The target, an SRPBCC family protein from Cellulomonas: MQARPYELRSVWHVPASRQECWDVLGDPRMTWPRWWPRVEALDVRPAADGATGSRARLRFRSPVGYALVLDLRVGDADAPRRVVVHADGDLHGRADVRLTEPAPGTTRVEIAWRVRTTRRWMNALGPVAAPLFALAHAAMMRAGERGLRRYLRTVRESPASGPTSRRA

The starting design, an 80-residue minibinder: DDDDDDGDDDEDRRNLRRMAPIILRFLSARNRRAYRKLVRRLLDPDATDEEIERDREELRRALEESRRSKAYLRRLLRAF

Predicted structure:
């Protein structure tokens, strides 16, 4: 059974500085479950001295009812502009993430996943389910964008609380 | 450690049983028939790889022949 490749691109528009977005997305404590619906951190192993080499095992529950468990590893990075994240587990491949700040306090996050499915049930259903999988991915990514926007807004509107992800 | 594990096969069958009725909902009547045949084959422990691939190819051909590919995507989009 041949694994089906997916090339999936998302763009997030976040009303925060590029550094603020970078710090939340790459927080070594892995804050994604706090703001990204349907994401759970199962294991987090930050690298000793920086982002490259950091690992996390995450569960992503799609809105259609299946879940993917991914082992993510931070590869080449040029903070706060770009990072490559390698994926293994239920998907195999990589995500290329690029952050630009087209205006002060506004960040554009481009996320390009180039992955193959590894689970037999996903590969077997590829002929019929690939559009569903792509749409589920897009829905997950849109939920991530909305969650990050809300999270950063809440932090700003309640400065006494501060963002917990920025302690590092 | 990547040893074969009955747990992985069980998880795949569980996901297949969960997802099969969901995916079925978005298919035309013709595509449903080919899809059900494939799902039944995948759940059959005696099915051969050649039988599975034959059913998978039949489904792929049915999907390619369907003008409702765009309608299928629109129905999925509305569900989200």
């Amino acid at each position: 059974m041949q694994a089906r490749p997916y090339e999936l691109r998302s763009v997030w528009h976040v009303p925060a500085s590029r550094q603020e977005c970078w710090d939340v997305l790459g927080d070594p404590r892995m804050t994604w479950p706090r703001w990204w619906p349907r994401v759970e951190a199962l294991d987090v192993r930050p690298a000793a001295d920086g982002a490259t080499g950091s690992r996390a095992r995450l569960r992503f529950r799609s809105p259609v009812g299946y879940a993917l468990v991914l082992d993510l590893r931070v590869g080449d990075a040029d903070a706060p502009r770009r990072v490559v994240v390698h994926a293994d587990g239920d998907l195999h491949g990589r995500a290329d993430v690029r952050l630009t700040e087209p205006a002060p306090g506004t960040t554009r996050v481009e996320i390009a996943w180039r992955v193959r499915t590894t689970r037999r049930w996903m590969n077997a259903l590829g002929p019929v389910a690939a559009p569903l999988f792509a749409l589920a991915h897009a829905a997950m990514m849109r939920a991530g964008e909305r969650g990050l926007r809300r999270y950063l807004r809440t932090v700003r509107e309640s400065p006494a609380s501060g963002p917990t992800s920025r302690r590092a | 450690d990547d040893d074969d594990d009955d747990g992985d096969d069980d998880e795949d069958r569980r996901n297949l049983r969960r997802m099969a009725p969901i995916i079925l909902r978005f298919l035309s009547a013709r595509n449903r028939r080919a899809y059900r045949k494939l799902v039944r084959r995948l759940l059959d422990p005696d099915a051969t790889d050649e039988e599975i691939e034959r059913d998978r190819e039949e489904l792929r051909r049915a999907l390619e022949e369907s003008r409702r590919s765009k309608a299928y995507l629109r129905r999925l989009l509305r569900a989200f």

The site is a largely hydrophobic helical stretch of the target, Arg120 to Leu135, together with Arg119, Met1 and the segment from Pro63 to Ala67. The binder meets it with four helices. All structures and effects on binding described here are computed estimates, and none has been measured. Each variant is compared with its parent, the best design up to that point.

## Variant 1: L77V

Binder Leu77, in helix 4, only grazes target Leu135. Shortening it to valine is predicted to make the design bind no differently. Val77 has no lasting contact, so the original touch probably contributes little. The starting design remains the parent.

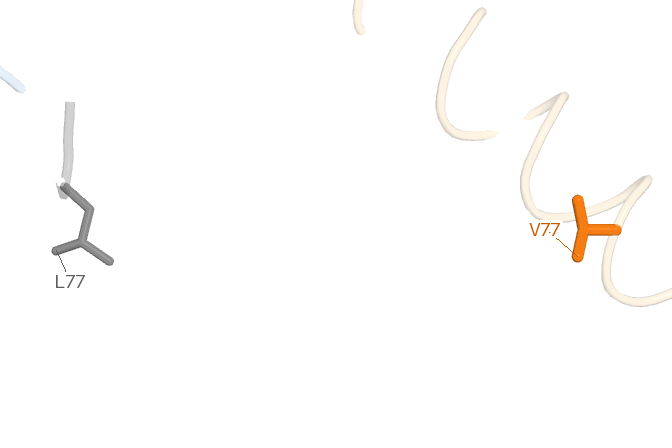
L77V with the old binder overlaid on the new pose, in the close-up colours of gray for the old side chain, orange for the new and blue for target residues, none of which is near enough to draw here. Each close-up shows one of several predicted models, with close polar atoms joined by dashes; only those that persist from model to model count as bonds in the text.

## Variant 2: D8W, D12Y, I52F, R56M

Binder Asp8 and Asp12 form salt bridges with target Arg119, and Ile52 brushes target Met1. Binder Arg56 lies against Met1, Ala124 and Pro127 and hydrogen-bonds to the backbone of Asn123 and Ala124.

The variant is predicted to associate far less readily than the parent and is dropped. It cannot be placed reliably on the target. Losing so many polar anchors is a plausible cause, though no single mutation can be blamed.

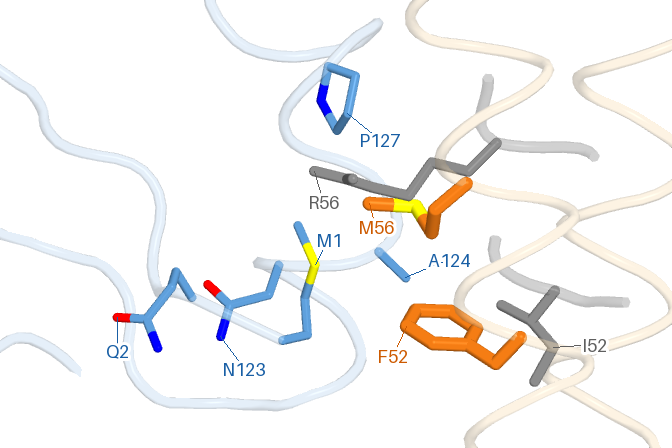
R56M and I52F beside target Met1, Asn123, Ala124 and Pro127.

## Variant 3: Y72K

Binder Tyr72 rests on target Pro131 and hydrogen-bonds to the backbone of Val128. The lysine variant is modelled as an equivalent binder, and the parent stays. Lys72 makes no steady contact, and binder Arg56 loses its hydrogen bond to Ala124. The tyrosine's interactions appear dispensable.

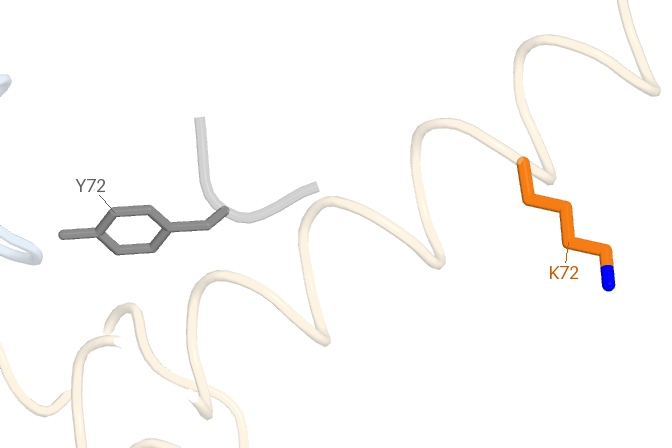
Y72K with the old binder overlaid on the new pose and no target residue in range.

## Variant 4: L77I

Isoleucine changes the branching of binder Leu77, at the fringe of target Leu135. The mutation has essentially no effect on predicted binding and is not kept. Ile77 touches Leu135 just as lightly, probably too lightly for shape to matter.

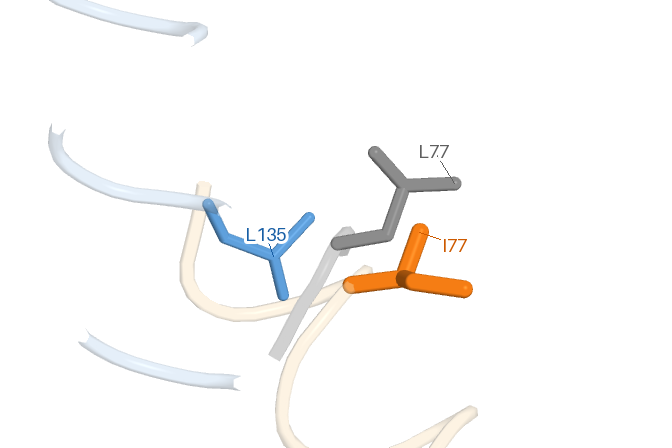
L77I next to target Leu135.

## Variant 5: L73S

Binder Leu73, which skims target Pro131 and Leu135, becomes a small polar serine. This is computed to be a roughly neutral change, so the parent stands. Ser73 loses both touches, suggesting that this position is also peripheral.

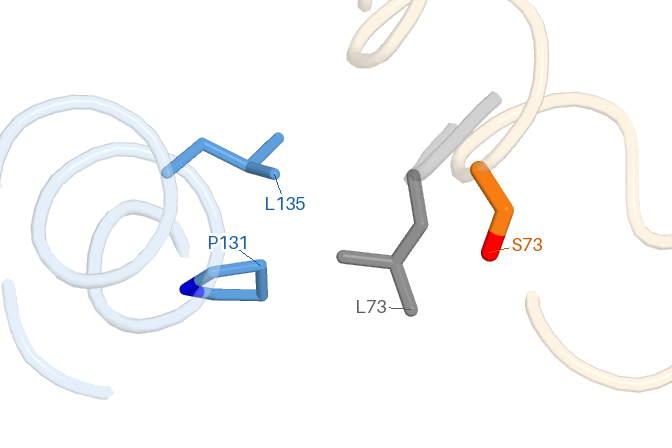
L73S near target Pro131 and Leu135.

## Variant 6: I22F, Y72F

Binder Ile22, in helix 1, hardly reaches target Val64, while Tyr72 has its contacts with Val128 and Pro131. The two phenylalanines are predicted to make the design bind better, and it becomes the parent.

Phe22 settles against Val64, whereas Phe72 has no steady contact. Binder Ala47 and Asp49 gain hydrogen bonds involving the backbone, with target Arg120 and Met1 respectively, while Arg18 loses its bond to Gly65. The larger ring at 22 plausibly covers more hydrophobic surface, but neither mutation is tested alone.

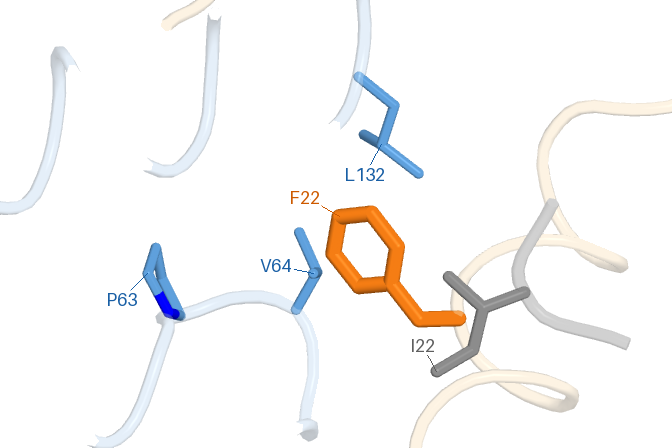
I22F beside target Pro63, Val64 and Leu132.

## Variant 7: I23V

Binder Ile23 sits against target Leu132, and valine is one carbon shorter. The variant is expected to associate more readily than the parent and replaces it. Val23 only grazes Val64 and Leu132, so added contact does not explain the gain. A smaller side chain may let helix 1 seat more comfortably.

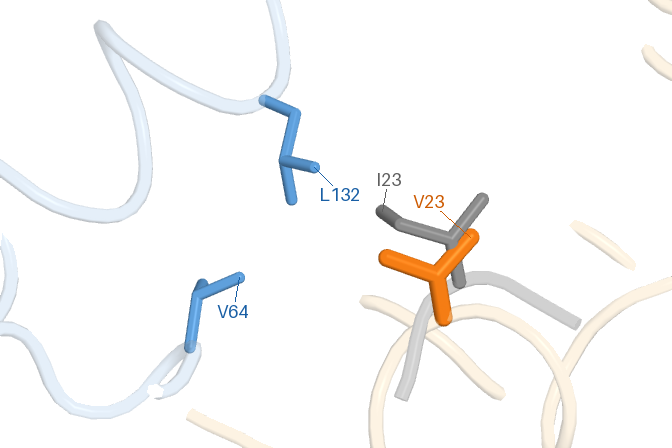
I23V near target Val64 and Leu132.

## Variant 8: L16S, V23I

Binder Leu16 leans on target Trp121, and Val23 lightly touches Val64 and Leu132. Set against the parent, this variant is a far weaker predicted binder and is discarded.

No dependable bound arrangement emerges. Restoring Ile23 undoes the previous gain, but earlier designs dock with isoleucine there. Serine, which offers the tryptophan ring little hydrophobic surface, therefore probably adds to the loss.

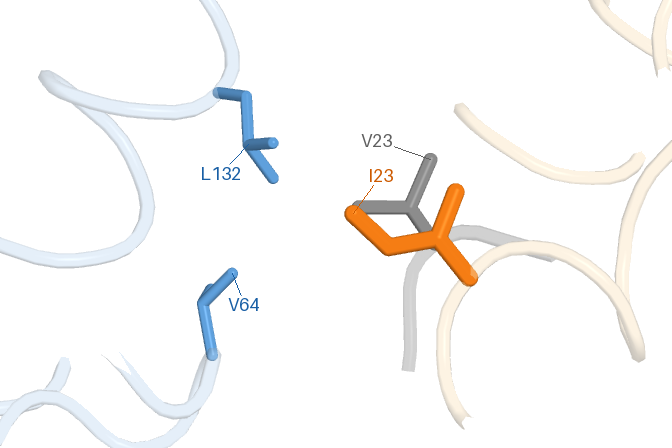
V23I near target Val64 and Leu132, with the variant overlaid on the earlier design's pose.

## Variant 9: L77A

In the current parent, binder Leu77 has no persistent contact with the target. Trimming it to alanine leaves modelled binding about the same, and the parent is retained. Ala77 makes no contact either, consistent with the tolerance of valine and isoleucine here.

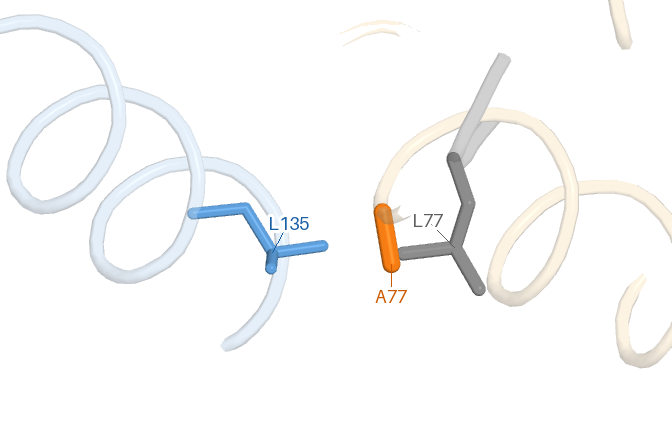
L77A with target Leu135.

## Variant 10: R18M

Binder Arg18 lies against target Gly65. With methionine in its place, the design is computed to be a much worse binder and is set aside.

Met18 still touches Gly65, and binder Met19 gains contacts with Leu132 and Phe133. However, binder Asp8 loses its backbone hydrogen bond to Arg119, and Arg56 and Arg60 lose contacts with Pro127 and Val128 respectively. Arginine's charge or reach may help position the binder, but the local contacts do not explain so large a loss.

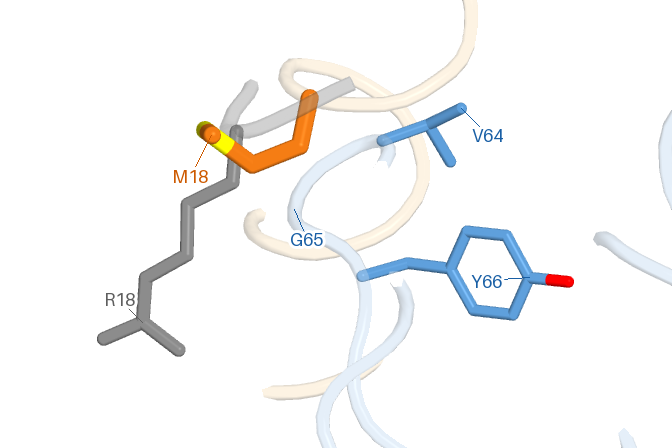
R18M beside target Val64, Gly65 and Tyr66.

## Variant 11: D12N, E53L

Binder Asp12 pairs with target Arg119 and lies against Trp121, while Glu53 just reaches Met1. These mutations are predicted to make the design bind far worse, and neither is kept.

The variant has no well-defined position on the target. Asparagine resembles aspartate in shape but cannot form a salt bridge, which suggests that the charge matters, although E53L may contribute.

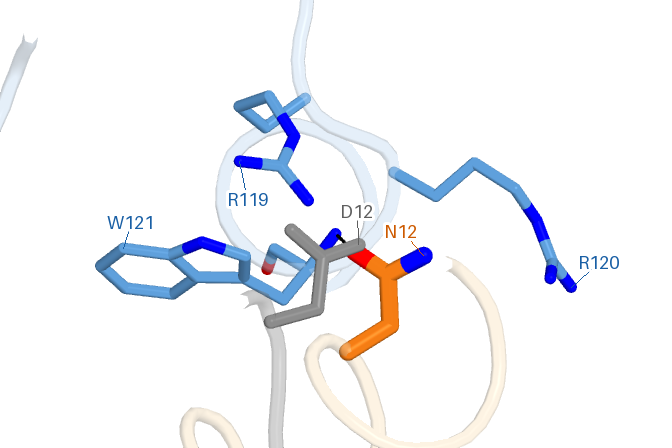
D12N beside target Arg119, Arg120 and Trp121.

## Variant 12: F22Y, V23I, R56V, L63Y

Binder Phe22 covers target Val64, and Val23 brushes Val64 and Leu132. Binder Arg56 hydrogen-bonds to the Ala124 backbone and touches Pro127 and Val128, which Leu63 also skims.

In the model, the variant associates much less readily, so the parent stays. The binder shifts: Tyr22 keeps Val64 and Ile23 meets Leu125, Ala129 and Leu132, but Val56 and Tyr63 make no steady contact. Binder Glu11 gains a salt bridge to Arg119 as Asp8 loses one. Losing the Arg56 anchor and adding bulk at 23 are both possible causes.

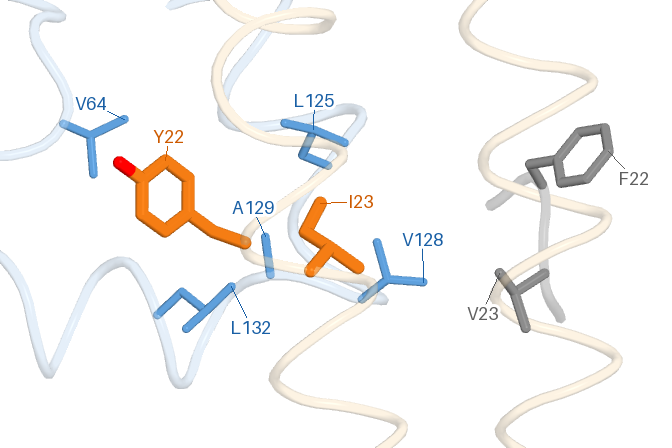
V23I and F22Y with target Val64, Leu125, Val128, Ala129 and Leu132, the old binder overlaid on the new pose.

## Variant 13: L16I, A29P

Binder Leu16 contacts target Trp121, while Ala29, in helix 2, has no regular partner on the target. The variant is a stronger predicted binder than the parent and takes its place.

Ile16 preserves the hydrophobic contact with Trp121, and Pro29 stays clear of the target. Binder Met19 gains Phe133, though Asp8 loses a backbone hydrogen bond and Leu42 leaves Ala124. Subtle repacking or stiffening by proline could be responsible, and the two cannot be separated.

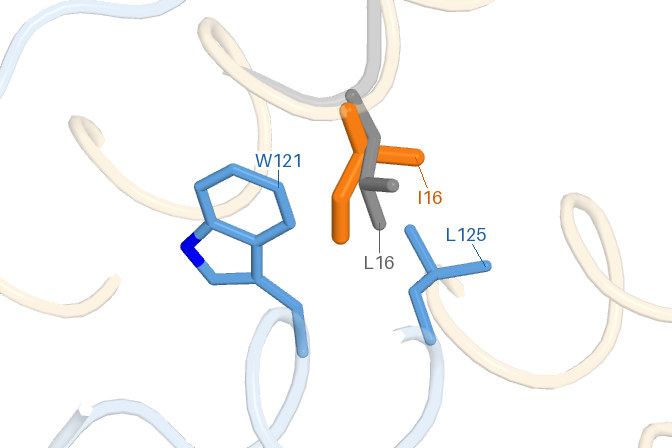
L16I beside target Trp121 and Leu125.

## Variant 14: F26Y, S28P, L63Y, L77A

Of these four binder residues, only Leu63 holds a steady contact, with target Val128. Together the mutations improve predicted binding, and all are carried forward.

Tyr26 hydrogen-bonds to the Val128 backbone and lays its ring against Pro131 and Leu132. Tyr63 keeps the Val128 contact, while Pro28 and Ala77 have none. Binder Val23, Leu27 and Tyr35 gain contacts with Ala129, Val128 and Leu125 respectively, although the hydrogen bonds to Arg120 and Met1 disappear. Tyr26 is an attractive explanation, since its hydroxyl can satisfy a backbone group amid hydrophobic side chains, but its effect is not isolated.

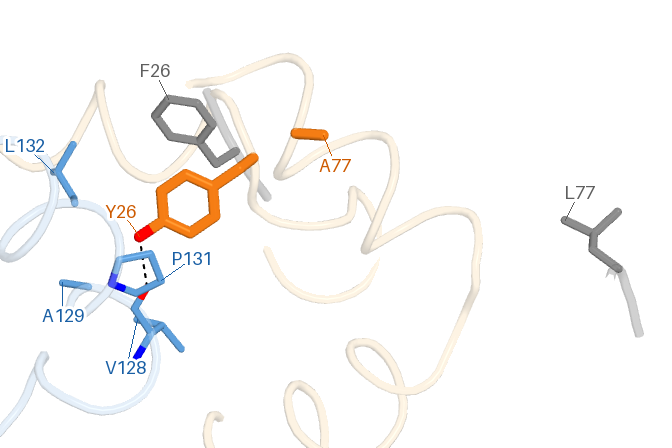
F26Y and L77A with target Val128, Ala129, Pro131 and Leu132, the old binder overlaid on the new pose.

## Variant 15: Y63F, L76F

Binder Tyr63 touches target Val128, and Leu76 touches Pro131. The double mutant is computed to be a far worse binder and is not adopted.

Phe76 reaches Val64, Leu132 and Leu135, but Phe63 leaves the target. Binder Tyr26 loses its hydrogen bond, Phe22 loses Leu132 and Val23 loses Ala129. The bulkier Phe76 may compete with helix 1 for the same surface, though the missing hydroxyl at 63 could also matter.

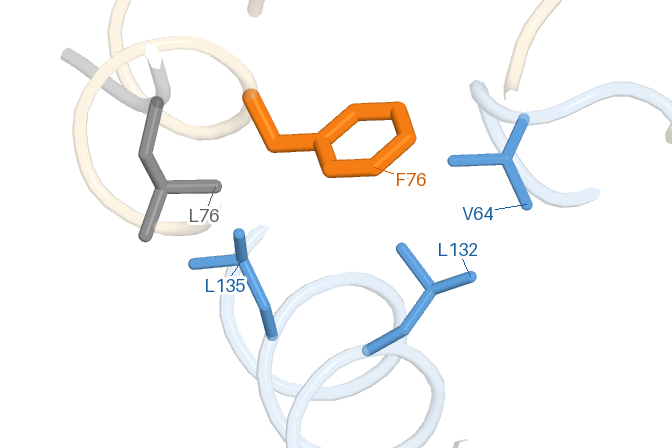
L76F with target Val64, Leu132 and Leu135, the old binder overlaid on the new pose.

## Variant 16: A71E

Binder Ala71, in helix 4, makes no steady contact with the target. Glutamate here is predicted to make the design bind much worse, and the parent is kept.

Glu71 makes no contact either, yet the same interactions of binder Phe22, Val23 and Tyr26 vanish as in variant 15. The effect seems indirect, perhaps a larger, charged side chain disturbing the arrangement of the binder's helices.

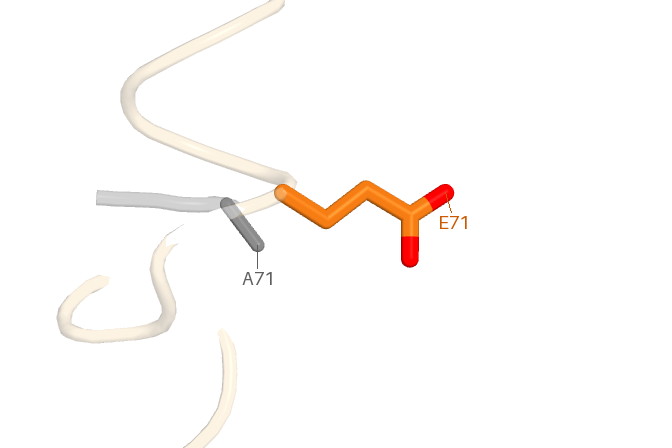
A71E, with no target residue near enough to draw.

## What the target wants from a binder

The best design is variant 14, which is predicted to bind far better than the start and has a confidently modelled interface. It carries L16I, I22F, I23V, F26Y, S28P, A29P, L63Y, Y72F and L77A.

Its sequence is: DDDDDDGDDDEDRRNIRRMAPFVLRYLPPRNRRAYRKLVRRLLDPDATDEEIERDREELRRAYEESRRSKAFLRRLARAF

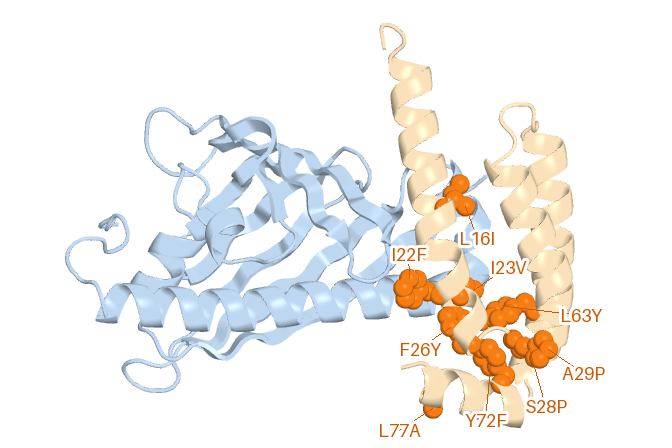
The whole final complex, with the target pale blue, the binder pale orange and the side chains that differ from the start as orange spheres.

The predictions favor an interface led by binder helix 1. It has an acid at 12 for target Arg119, hydrophobic side chains at 16 and 19 against Trp121, and arginine at 18 beside Gly65. Further along, the favored pattern is phenylalanine at 22 on Val64 and Leu132, a small valine at 23 by Ala129, and tyrosine at 26 bonded to the Val128 backbone.

Around this helix, binder Leu27, Tyr35, Leu38, Leu42, Leu59 and Tyr63 cover the hydrophobic stretch from target Ala124 to Val128, while Leu76 and Phe80 meet Pro131. Binder Asp49 pairs with Arg120, and Arg56 lies against Met1 and Ala124. Binder positions 72, 73 and 77 appear tolerant.

The predictions argue against methionine at 18, glutamate at 71 and the return of isoleucine at 23. With less certainty, because these changes come in combinations, they also disfavor removing the charge at 12 or 56, placing serine at 16 and enlarging 76. New hydrophobic contacts do not appear to pay when they come at the cost of the existing anchors.